# Fitting a nanobody to an acidic strand and a hydrophobic patch

This site on the DUF3718 domain-containing protein from Methylovulum posed a mixed chemical problem. Glutamates, which are costly to bury without polar partners, lay close to a phenylalanine and valines, which favor cover from water. A nanobody had to accommodate both.

Every structure and binding effect described here was computed, so each is a plausible guess and none is a measurement.

Target: MNTAKTLLSLFALSIATGSSHAAPPALTTASFIKHELSFEQCQQSTKEIMGKMNLEIEDHGNGTIGGFGEQSVAVVNCHRLDDATYVQIAVSSQKQEAAETIMHYLTSYLRSHAGNQGTNPPGSAIKPGYPQ

Starting nanobody: EVQLVESGGGVVQPGGSLRLSCAASGFTFSYRSMYWYRQAAGIERELIASIGVNGGTNYADSVKGRFTISRDNSENTMYLQMNSLRAEDTGLYYCVKPSRRLVNGVFTRRFDHWGQGTLVTVSS

In silico complex, binder last:
């Protein structure tokens, strides 16, 4: 399979140049143990809330779920304990408000319940002010 | 398993139009951004268009205003409408599903899943 020529690298470099500023992005983290949330519910609820936020969702193995926006990334690790789930969350963004908002929605959704709030298709939610 | 199947290629005169389709399966299509690449003979593959989960689009300068990417999540299908075709648009057009991996704290975009391609020939 031939590798692509670097002609498109000008297009990719333009995008990367726009996003490669020296200032570090904002980063937020949280962790908690939730007895009412099973490992399976943690994963499903994470994908549900990431979908409502219009994040691109990537399932990176057993319990690790990534959410990707234009300026933001989030990771949720669901870890099975005997009678609970240990949840770890990291959110980074080029904009501090976006990182805080995404973290707030992730923690609020996962701390409050198992995620039986609905079955809206990913990408169908309209959420003004949500970072992309 | 991820499958991406392109269709809609063919032979067309300069100034003509074609519409490419990419049928996707083996993953949740609505969760993923999708990409079109092309490869002319003797040239490396080039990114020509992308579409995000919210429908946001990006285009290479060489195709802006002539090509339109779109998606239909209910049919698990991505499209590329190609108008005002030029001889330089001749090539093999690929549908691509990128992935991202978190490894040692670094997210790396990878282009792990490619279709077989559909051939577009713009013949003067």
């Amino acid at each position: 399979m031939n590798t692509a020529k670097t002609l498109l690298s000008l297009f990719a470099l333009s995008i990367a140049t726009g996003s490669s500023h020296a200032a570090p992005p904002a980063l937020t983290t949280a962790s908690f143990i939730k007895h009412e949330l099973s490992f399976e519910q943690c994963q499903q609820s994470t994908k549900e809330i990431m979908g409502k936020m219009n994040l691109e969702i990537e399932d990176h193995g057993n319990g690790t779920i990534g959410g990707f926006g234009e300026q933001s990334v989030a990771v949720v690790n669901c870890h099975r304990l005997d009678d609970a789930t240990y949840v770890q969350i990291a959110v980074s963004s080029q904009k501090q408000e976006a990182a805080e908002t995404i973290m707030h929605y992730l923690t609020s959704y996962l701390r409050s319940h198992a995620g039986n709030q609905g079955t809206n298709p990913p990408g169908s939610a309209i959420k003004p002010g949500y970072p992309q | 398993e991820v499958q991406l199947v392109e269709s809609g290629g063919g032979v067309v005169q300069p100034g003509g139009s074609l519409r490419l389709s990419c049928a996707a399966s083996g993953f949740t299509f609505s969760y993923r951004s999708m990409y079109w690449y092309r490869q002319a003979a003797g040239i490396e593959r080039e990114l020509i268009a992308s579409i995000g989960v919210n429908g946001g689009t990006n285009y290479a300068d060489s195709v802006k205003g002539r090509f339109t990417i779109s998606r239909d999540n209910s049919e698990n299908t991505m499209y590329l409408q190609m108008n005002s075709l030029r001889a330089e648009d001749t090539g093999l057009y690929y549908c691509v599903k990128p992935s991202r991996r978190l490894v040692n704290g670094v997210f790396t975009r990878r282009f792990d899943h490619w279709g077989q391609g559909t051939l577009v020939t713009v013949s003067s």

Numbering runs sequentially along each chain, without an antibody scheme. In the starting design's CDR1, Tyr31 lay against target Ile57, Arg32 formed salt bridges with target Glu56 and Glu58, and Ser33 hydrogen-bonded to Glu56. Val53 in CDR2 rested on that same glutamate. In CDR3, Arg100 reached the target's Glu58, His60 and Phe68, while Phe107 covered its Phe68, Val73 and Val75.

Each trial made swaps in the incumbent, the best nanobody up to that point.

## 1. Tyr31Ile + Asn58Val

Predicted binding was weaker with Tyr31Ile + Asn58Val. Binder Tyr31 had leaned on target Ile57, their backbones joined by a hydrogen bond, while binder Asn58 had no consistent partner. The variant could not be placed reliably. Branched isoleucine may fit less well than a flat ring, but either swap could have been responsible.

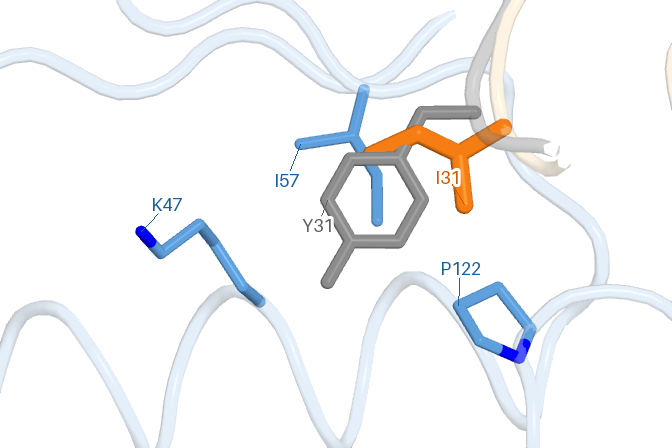
Tyr31Ile is overlaid on the earlier pose, with the old side chain gray, the new one orange, and target Lys47, Ile57 and Pro122 blue. Each close-up shows one of several predicted models, with close polar atoms joined by dashes; the text counts only contacts that most of the models share.

## 2. Tyr31Phe + Asn58His

Tyr31Phe + Asn58His made the nanobody less likely to bind, by the model. Phenylalanine preserved the ring that had met target Ile57, yet no dependable binding arrangement emerged. The tyrosine hydroxyl may have mattered, or binder Asn58 may have supported the nanobody's own structure. The starting design remained the incumbent.

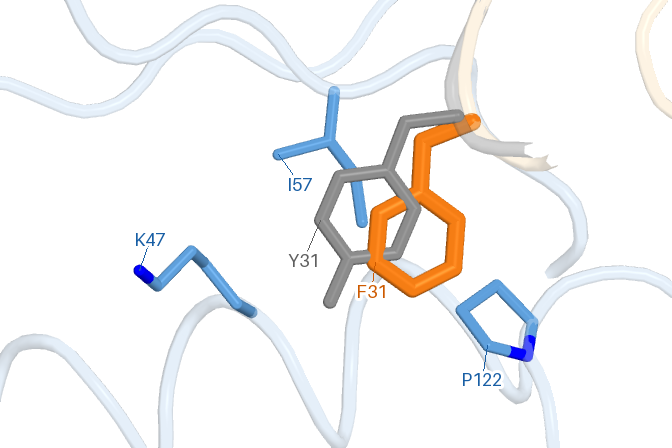
Tyr31Phe is superimposed on the earlier pose beside target Lys47, Ile57 and Pro122.

## 3. Arg32His + Gly52Arg

With Arg32His + Gly52Arg, predicted affinity rose sharply, and both swaps were carried forward. Binder position 32 gave up its salt bridges to target Glu56 and Glu58, leaving a histidine that only grazed the strand. At position 52, where glycine had made no lasting contact, arginine lay against target Glu70 and formed a salt bridge.

The nanobody also shifted: its Tyr31 gained contact with target Lys47, and its Ser33 lost a backbone hydrogen bond to Glu56. A positive charge seemed more useful facing Glu70, although the two swaps' contributions could not be separated.

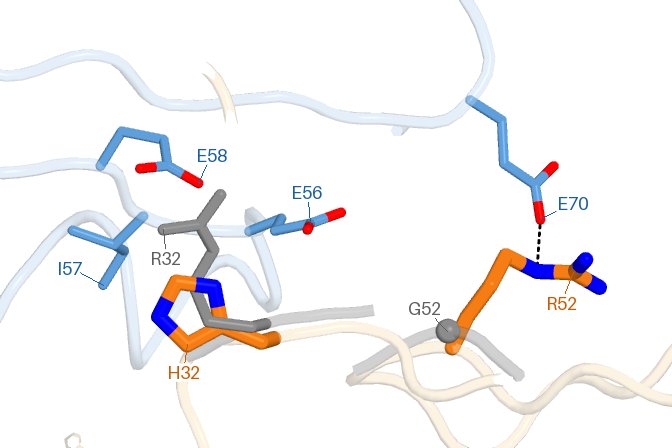
Arg32His + Gly52Arg is shown with target Glu56, Ile57, Glu58 and Glu70.

## 4. Tyr31His + Ser99Tyr

Tyr31His + Ser99Tyr gave much weaker predicted binding. Binder His31 kept the backbone bond and packing with target Ile57 but lost Lys47. Binder Ser99 had only skimmed target Glu58, whereas Tyr99 settled against His60.

Elsewhere, the binder's His32 gained a hydrogen bond to target Glu56 and its Phe107 reached Ile65, but its Arg100 lost the salt bridge to Glu56 that it made in the incumbent. The additions apparently could not repay the lost packing and charge pairing.

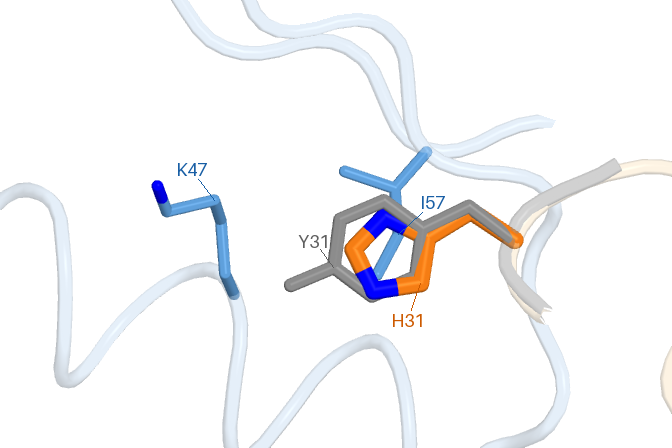
Tyr31His appears beside target Lys47 and Ile57.

## 5. His32Gln + Val53Leu

Predicted affinity fell steeply after His32Gln + Val53Leu. Binder His32 had been only lightly engaged, while Val53 had nestled against the target's Asn54 and Glu56. The longer leucine may have crowded that spot, but without a trustworthy structure for the variant, the cause stayed uncertain.

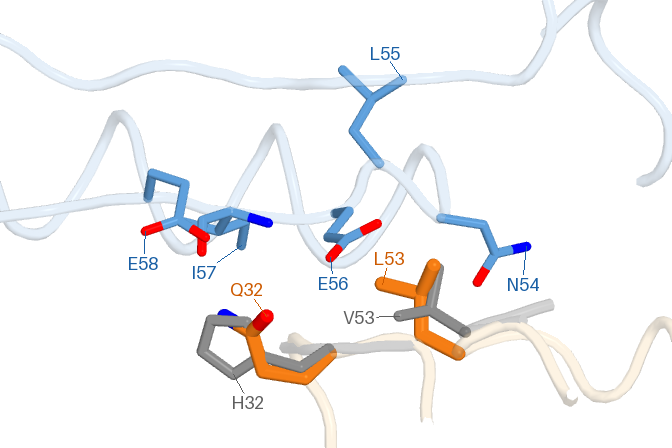
His32Gln + Val53Leu is overlaid on the earlier pose along target residues Asn54 through Glu58.

## 6. Arg100Asn + Phe107Leu

Arg100Asn + Phe107Leu left the design far less likely to bind, by the model. Binder Arg100 had paired with target Glu56, lain along Glu58 and Phe68, and made backbone hydrogen bonds to Glu58 and His60. Binder Phe107 had covered target Gly66, Phe68 and Val75. The variant found no convincing position, plausibly because the smaller side chains gave up both a charge and an aromatic surface.

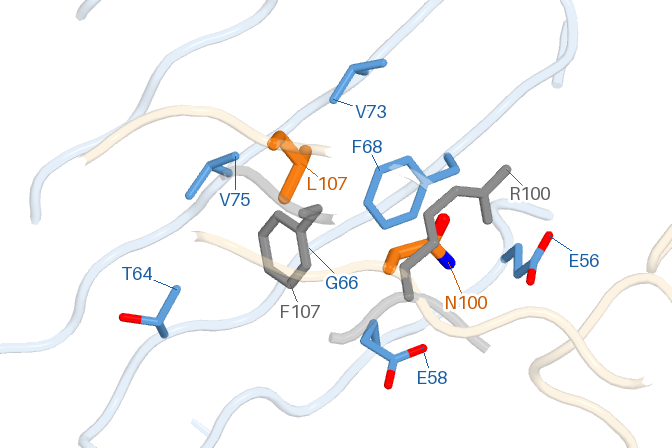
Arg100Asn + Phe107Leu is drawn with target residues including Glu56, Glu58, Phe68 and Val75.

## 7. Val53Thr + Arg101Tyr

Predicted binding was essentially unchanged by Val53Thr + Arg101Tyr, and neither swap was kept. Threonine, similar in shape to valine, stayed against target Glu56 and exchanged packing on target Asn54 for a hydrogen bond to its backbone. Binder position 101 merely brushed target His60 with either side chain. The new bond may have just offset the cost of drawing a hydroxyl out of water.

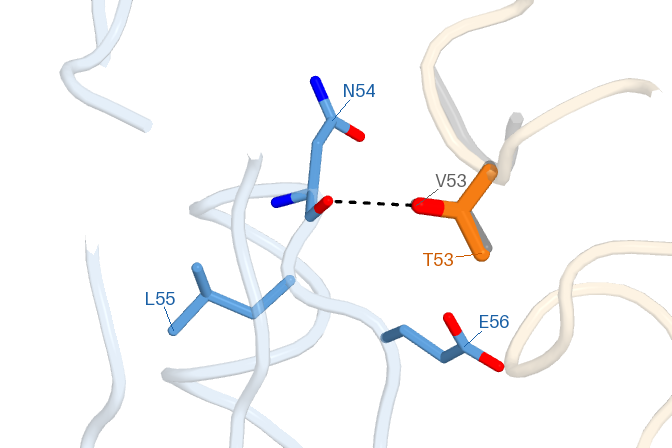
Val53Thr is shown next to target Asn54, Leu55 and Glu56.

## 8. Arg100Tyr + Phe107Tyr

Arg100Tyr + Phe107Tyr made predicted binding much stronger, and this design became the incumbent. Binder Tyr100 lay across target Glu56, Glu58 and Phe68. It kept the backbone hydrogen bond to Glu58, but not the one to His60 or arginine's salt bridge. Binder Tyr107 covered target Phe68, Val73 and Val75, leaving Gly66, and both touched and hydrogen-bonded to His60. Binder Ser33 also recovered its backbone bond to Glu56.

Tyrosine probably suited this boundary because it offers a broad ring for packing and a hydroxyl for polar neighbors. The gain belonged to the pair, since neither swap was made alone.

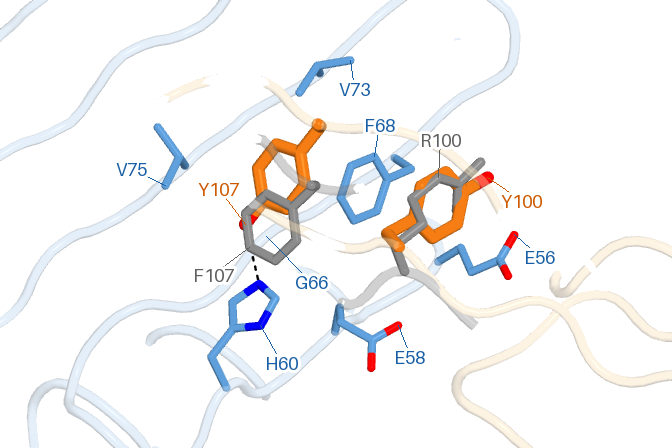
Arg100Tyr + Phe107Tyr appears with target Glu56, Glu58, His60, Gly66, Phe68, Val73 and Val75.

## 9. His32Asn + Tyr100Phe

After His32Asn + Tyr100Phe, predicted affinity fell. Binder Phe100 reproduced tyrosine's packing on target Glu56, Glu58 and Phe68, along with its backbone bond. Binder Asn32 made only glancing contact with Glu56, where histidine had skimmed Glu56 through Glu58. These small differences did not explain the decline.

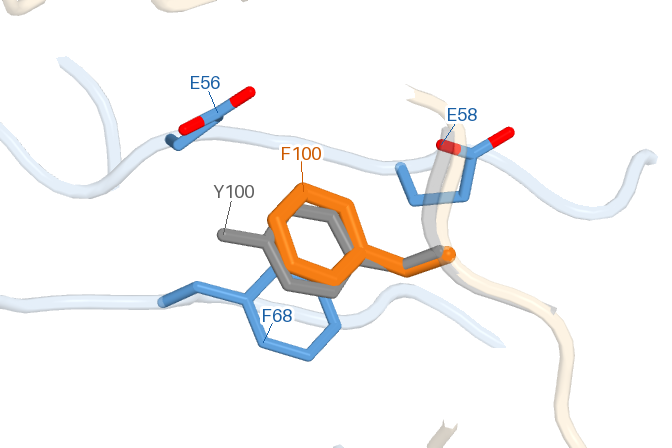
Tyr100Phe is drawn beside target Glu56, Glu58 and Phe68.

## 10. Ser99Asn + Tyr107Thr

The model judged Ser99Asn + Tyr107Thr much less likely to bind. Binder Thr107 still reached target Phe68 but lost His60, Val73 and Val75. Binder position 99 stayed marginal near target Glu58, and binder His32 gained a hydrogen bond to Glu56. The likeliest explanation was that threonine, despite its hydroxyl, was too short to span the patch.

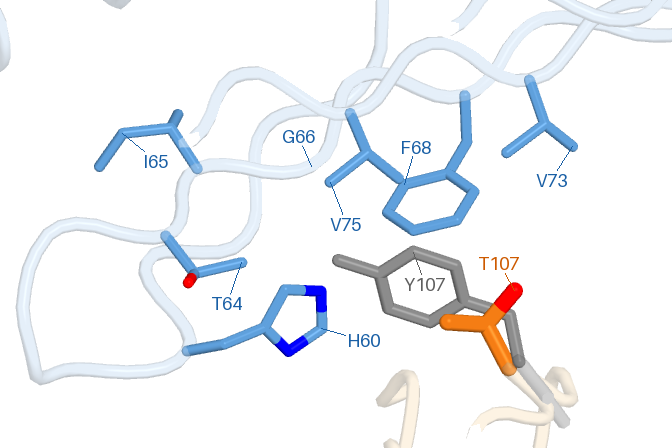
Tyr107Thr is shown among target residues including His60, Phe68, Val73 and Val75.

## 11. Ser33Arg + Tyr100Gly

Ser33Arg + Tyr100Gly weakened predicted binding. Binder Arg33 kept the backbone bond to target Glu56, replaced serine's other hydrogen bond with packing, and formed a salt bridge to Glu70. Binder Gly100 retained only the backbone bond to target Glu58.

The binder's Arg109 now paired with target Glu56 and rested on Phe68, perhaps partly standing in for the missing ring. Even so, extra salt bridges did not add up to a better design.

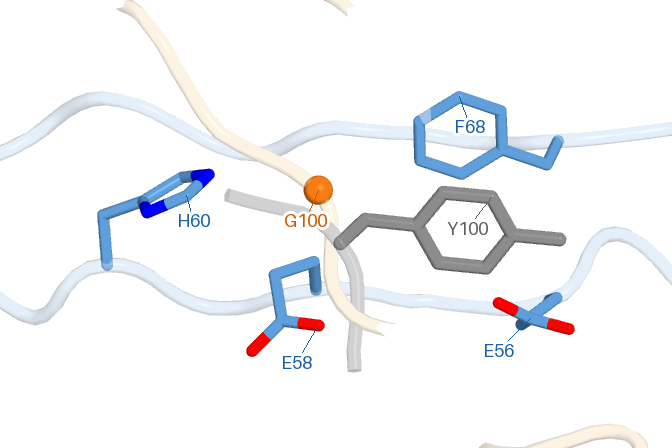
Tyr100Gly appears with target Glu56, Glu58, His60 and Phe68.

## 12. Arg52Ile + Leu102Val

Arg52Ile + Leu102Val brought a large fall in predicted affinity. Binder Ile52 lost both the packing and the salt bridge with target Glu70, and Val102 lost leucine's faint contact with target His60 and Thr64. A new hydrogen bond from binder His32 to target Glu56 did not compensate. Losing the charge pair was probably the main cost, though it was not isolated.

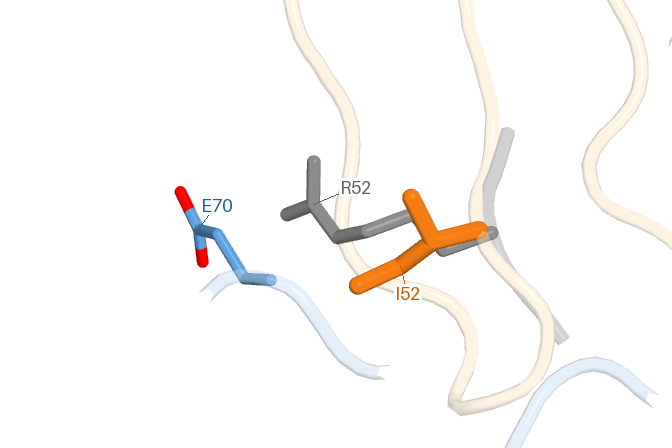
Arg52Ile is shown beside target Glu70.

## 13. Leu102His + Tyr107Leu

Predicted binding was far weaker for Leu102His + Tyr107Leu. Binder Leu102 had been peripheral, whereas Tyr107 had stretched from target His60 to the hydrophobic patch. No reliable complex emerged. Leucine at 107 lacked both the flat ring and the hydroxyl, suggesting that hydrophobicity alone was insufficient, although His102 could also have disturbed the loop.

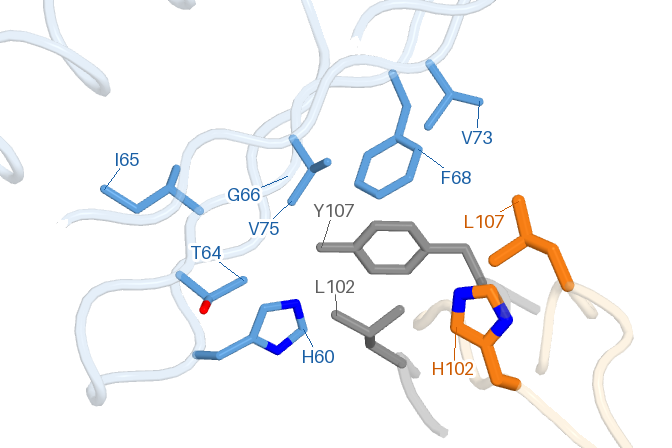
Leu102His + Tyr107Leu is laid over the earlier pose near target His60, Thr64, Phe68, Val73 and Val75.

## 14. Pro98Thr + Tyr100Phe

With Pro98Thr + Tyr100Phe, binding became less likely, by the model. Binder position 98 hardly met target Glu56 before or after, and Phe100 again preserved tyrosine's contacts, but binder Tyr107 slipped off target Val75. Removing proline may have loosened CDR3. Both designs carrying Phe100 had now lost ground, hinting at a role for the hydroxyl, though each included another swap.

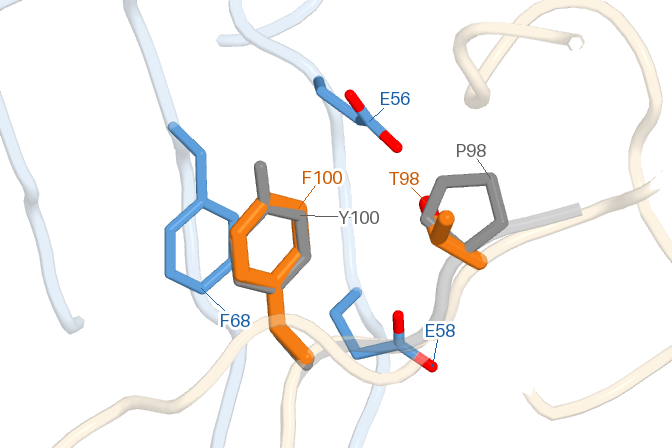
Pro98Thr + Tyr100Phe is drawn with target Glu56, Glu58 and Phe68.

## 15. Leu102Val + Tyr107Thr

Predicted affinity dropped sharply with Leu102Val + Tyr107Thr. The variant's placement was too uncertain to read contacts from. Since binder Leu102 had only brushed target His60 and Thr64, suspicion fell mainly on the loss of Tyr107's ring and its bond to His60, in line with trial 10.

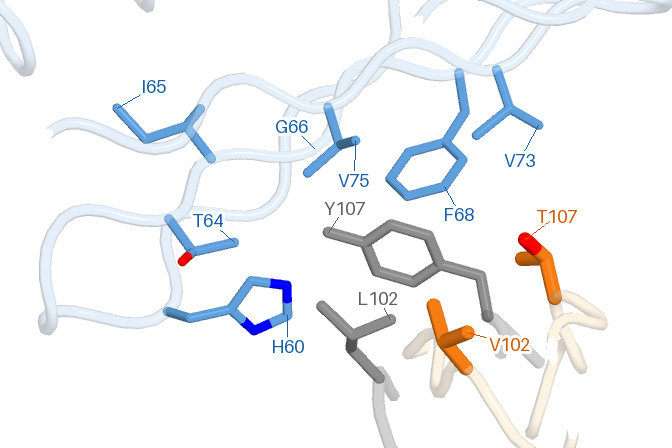
Leu102Val + Tyr107Thr is superimposed on the earlier pose near target His60, Thr64, Phe68, Val73 and Val75.

## 16. His32Tyr + Tyr107Phe

His32Tyr + Tyr107Phe produced much weaker predicted binding. Phenylalanine could not supply the hydroxyl for target His60, and a bulkier residue at binder position 32 may have crowded the acidic strand. No credible pose was available to settle the matter. Earlier incumbents had docked with Phe107, so the missing hydroxyl might not have been the whole explanation.

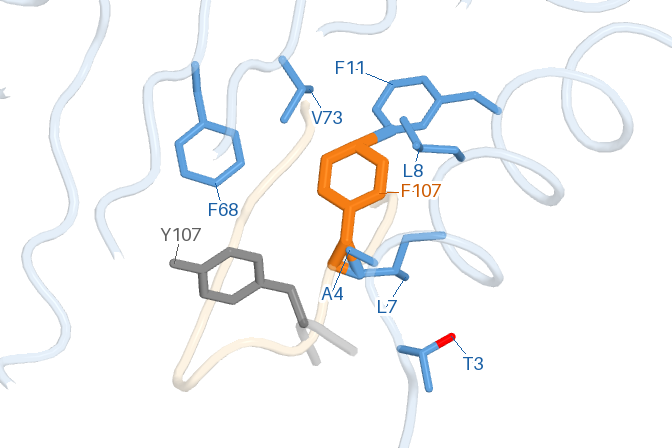
Tyr107Phe is shown with target Thr3, Ala4, Leu7, Leu8, Phe11, Phe68 and Val73.

## What this target wants from a binder

The best design came from trial 8 and carried Arg32His + Gly52Arg + Arg100Tyr + Phe107Tyr. Its predicted binding was much stronger than the starting nanobody's, and its interface was modelled with confidence.

Final nanobody: EVQLVESGGGVVQPGGSLRLSCAASGFTFSYHSMYWYRQAAGIERELIASIRVNGGTNYADSVKGRFTISRDNSENTMYLQMNSLRAEDTGLYYCVKPSYRLVNGVYTRRFDHWGQGTLVTVSS

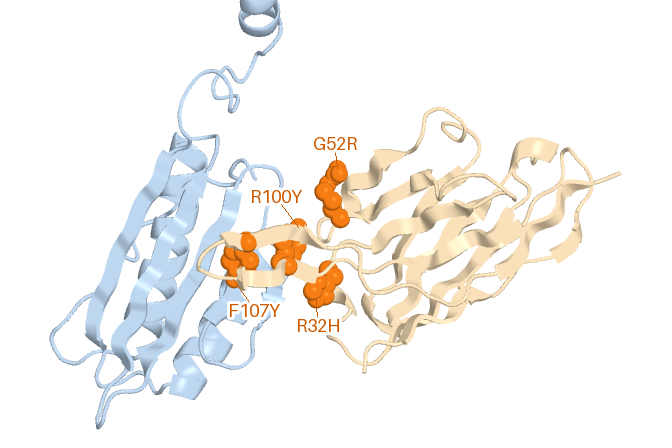
The final complex shows the target in pale blue and the binder in pale orange, with side chains that differ from the start as orange spheres.

The predictions favored tyrosines at binder positions 100 and 107, the first lying across target Glu56, Glu58 and Phe68, the second covering Phe68, Val73 and Val75 while hydrogen-bonding to His60. They also favored a long, positive side chain at binder position 52, facing target Glu70.

Around these, binder Tyr31 met target Lys47 and Ile57, Ser33 hydrogen-bonded to target Glu56, and the binder's Asn54 touched the target's Asn54. Compact valine or threonine suited binder position 53.

Because swaps came in pairs, these individual preferences remain inferences. The predictions argued against shrinking the rings at binder positions 31, 100 and 107, dropping their hydroxyls, or removing the charge at 52. Nor did they reward every salt bridge: the favored design paired a charge with target Glu70 and met the acidic strand with hydrogen bonds and aromatic packing.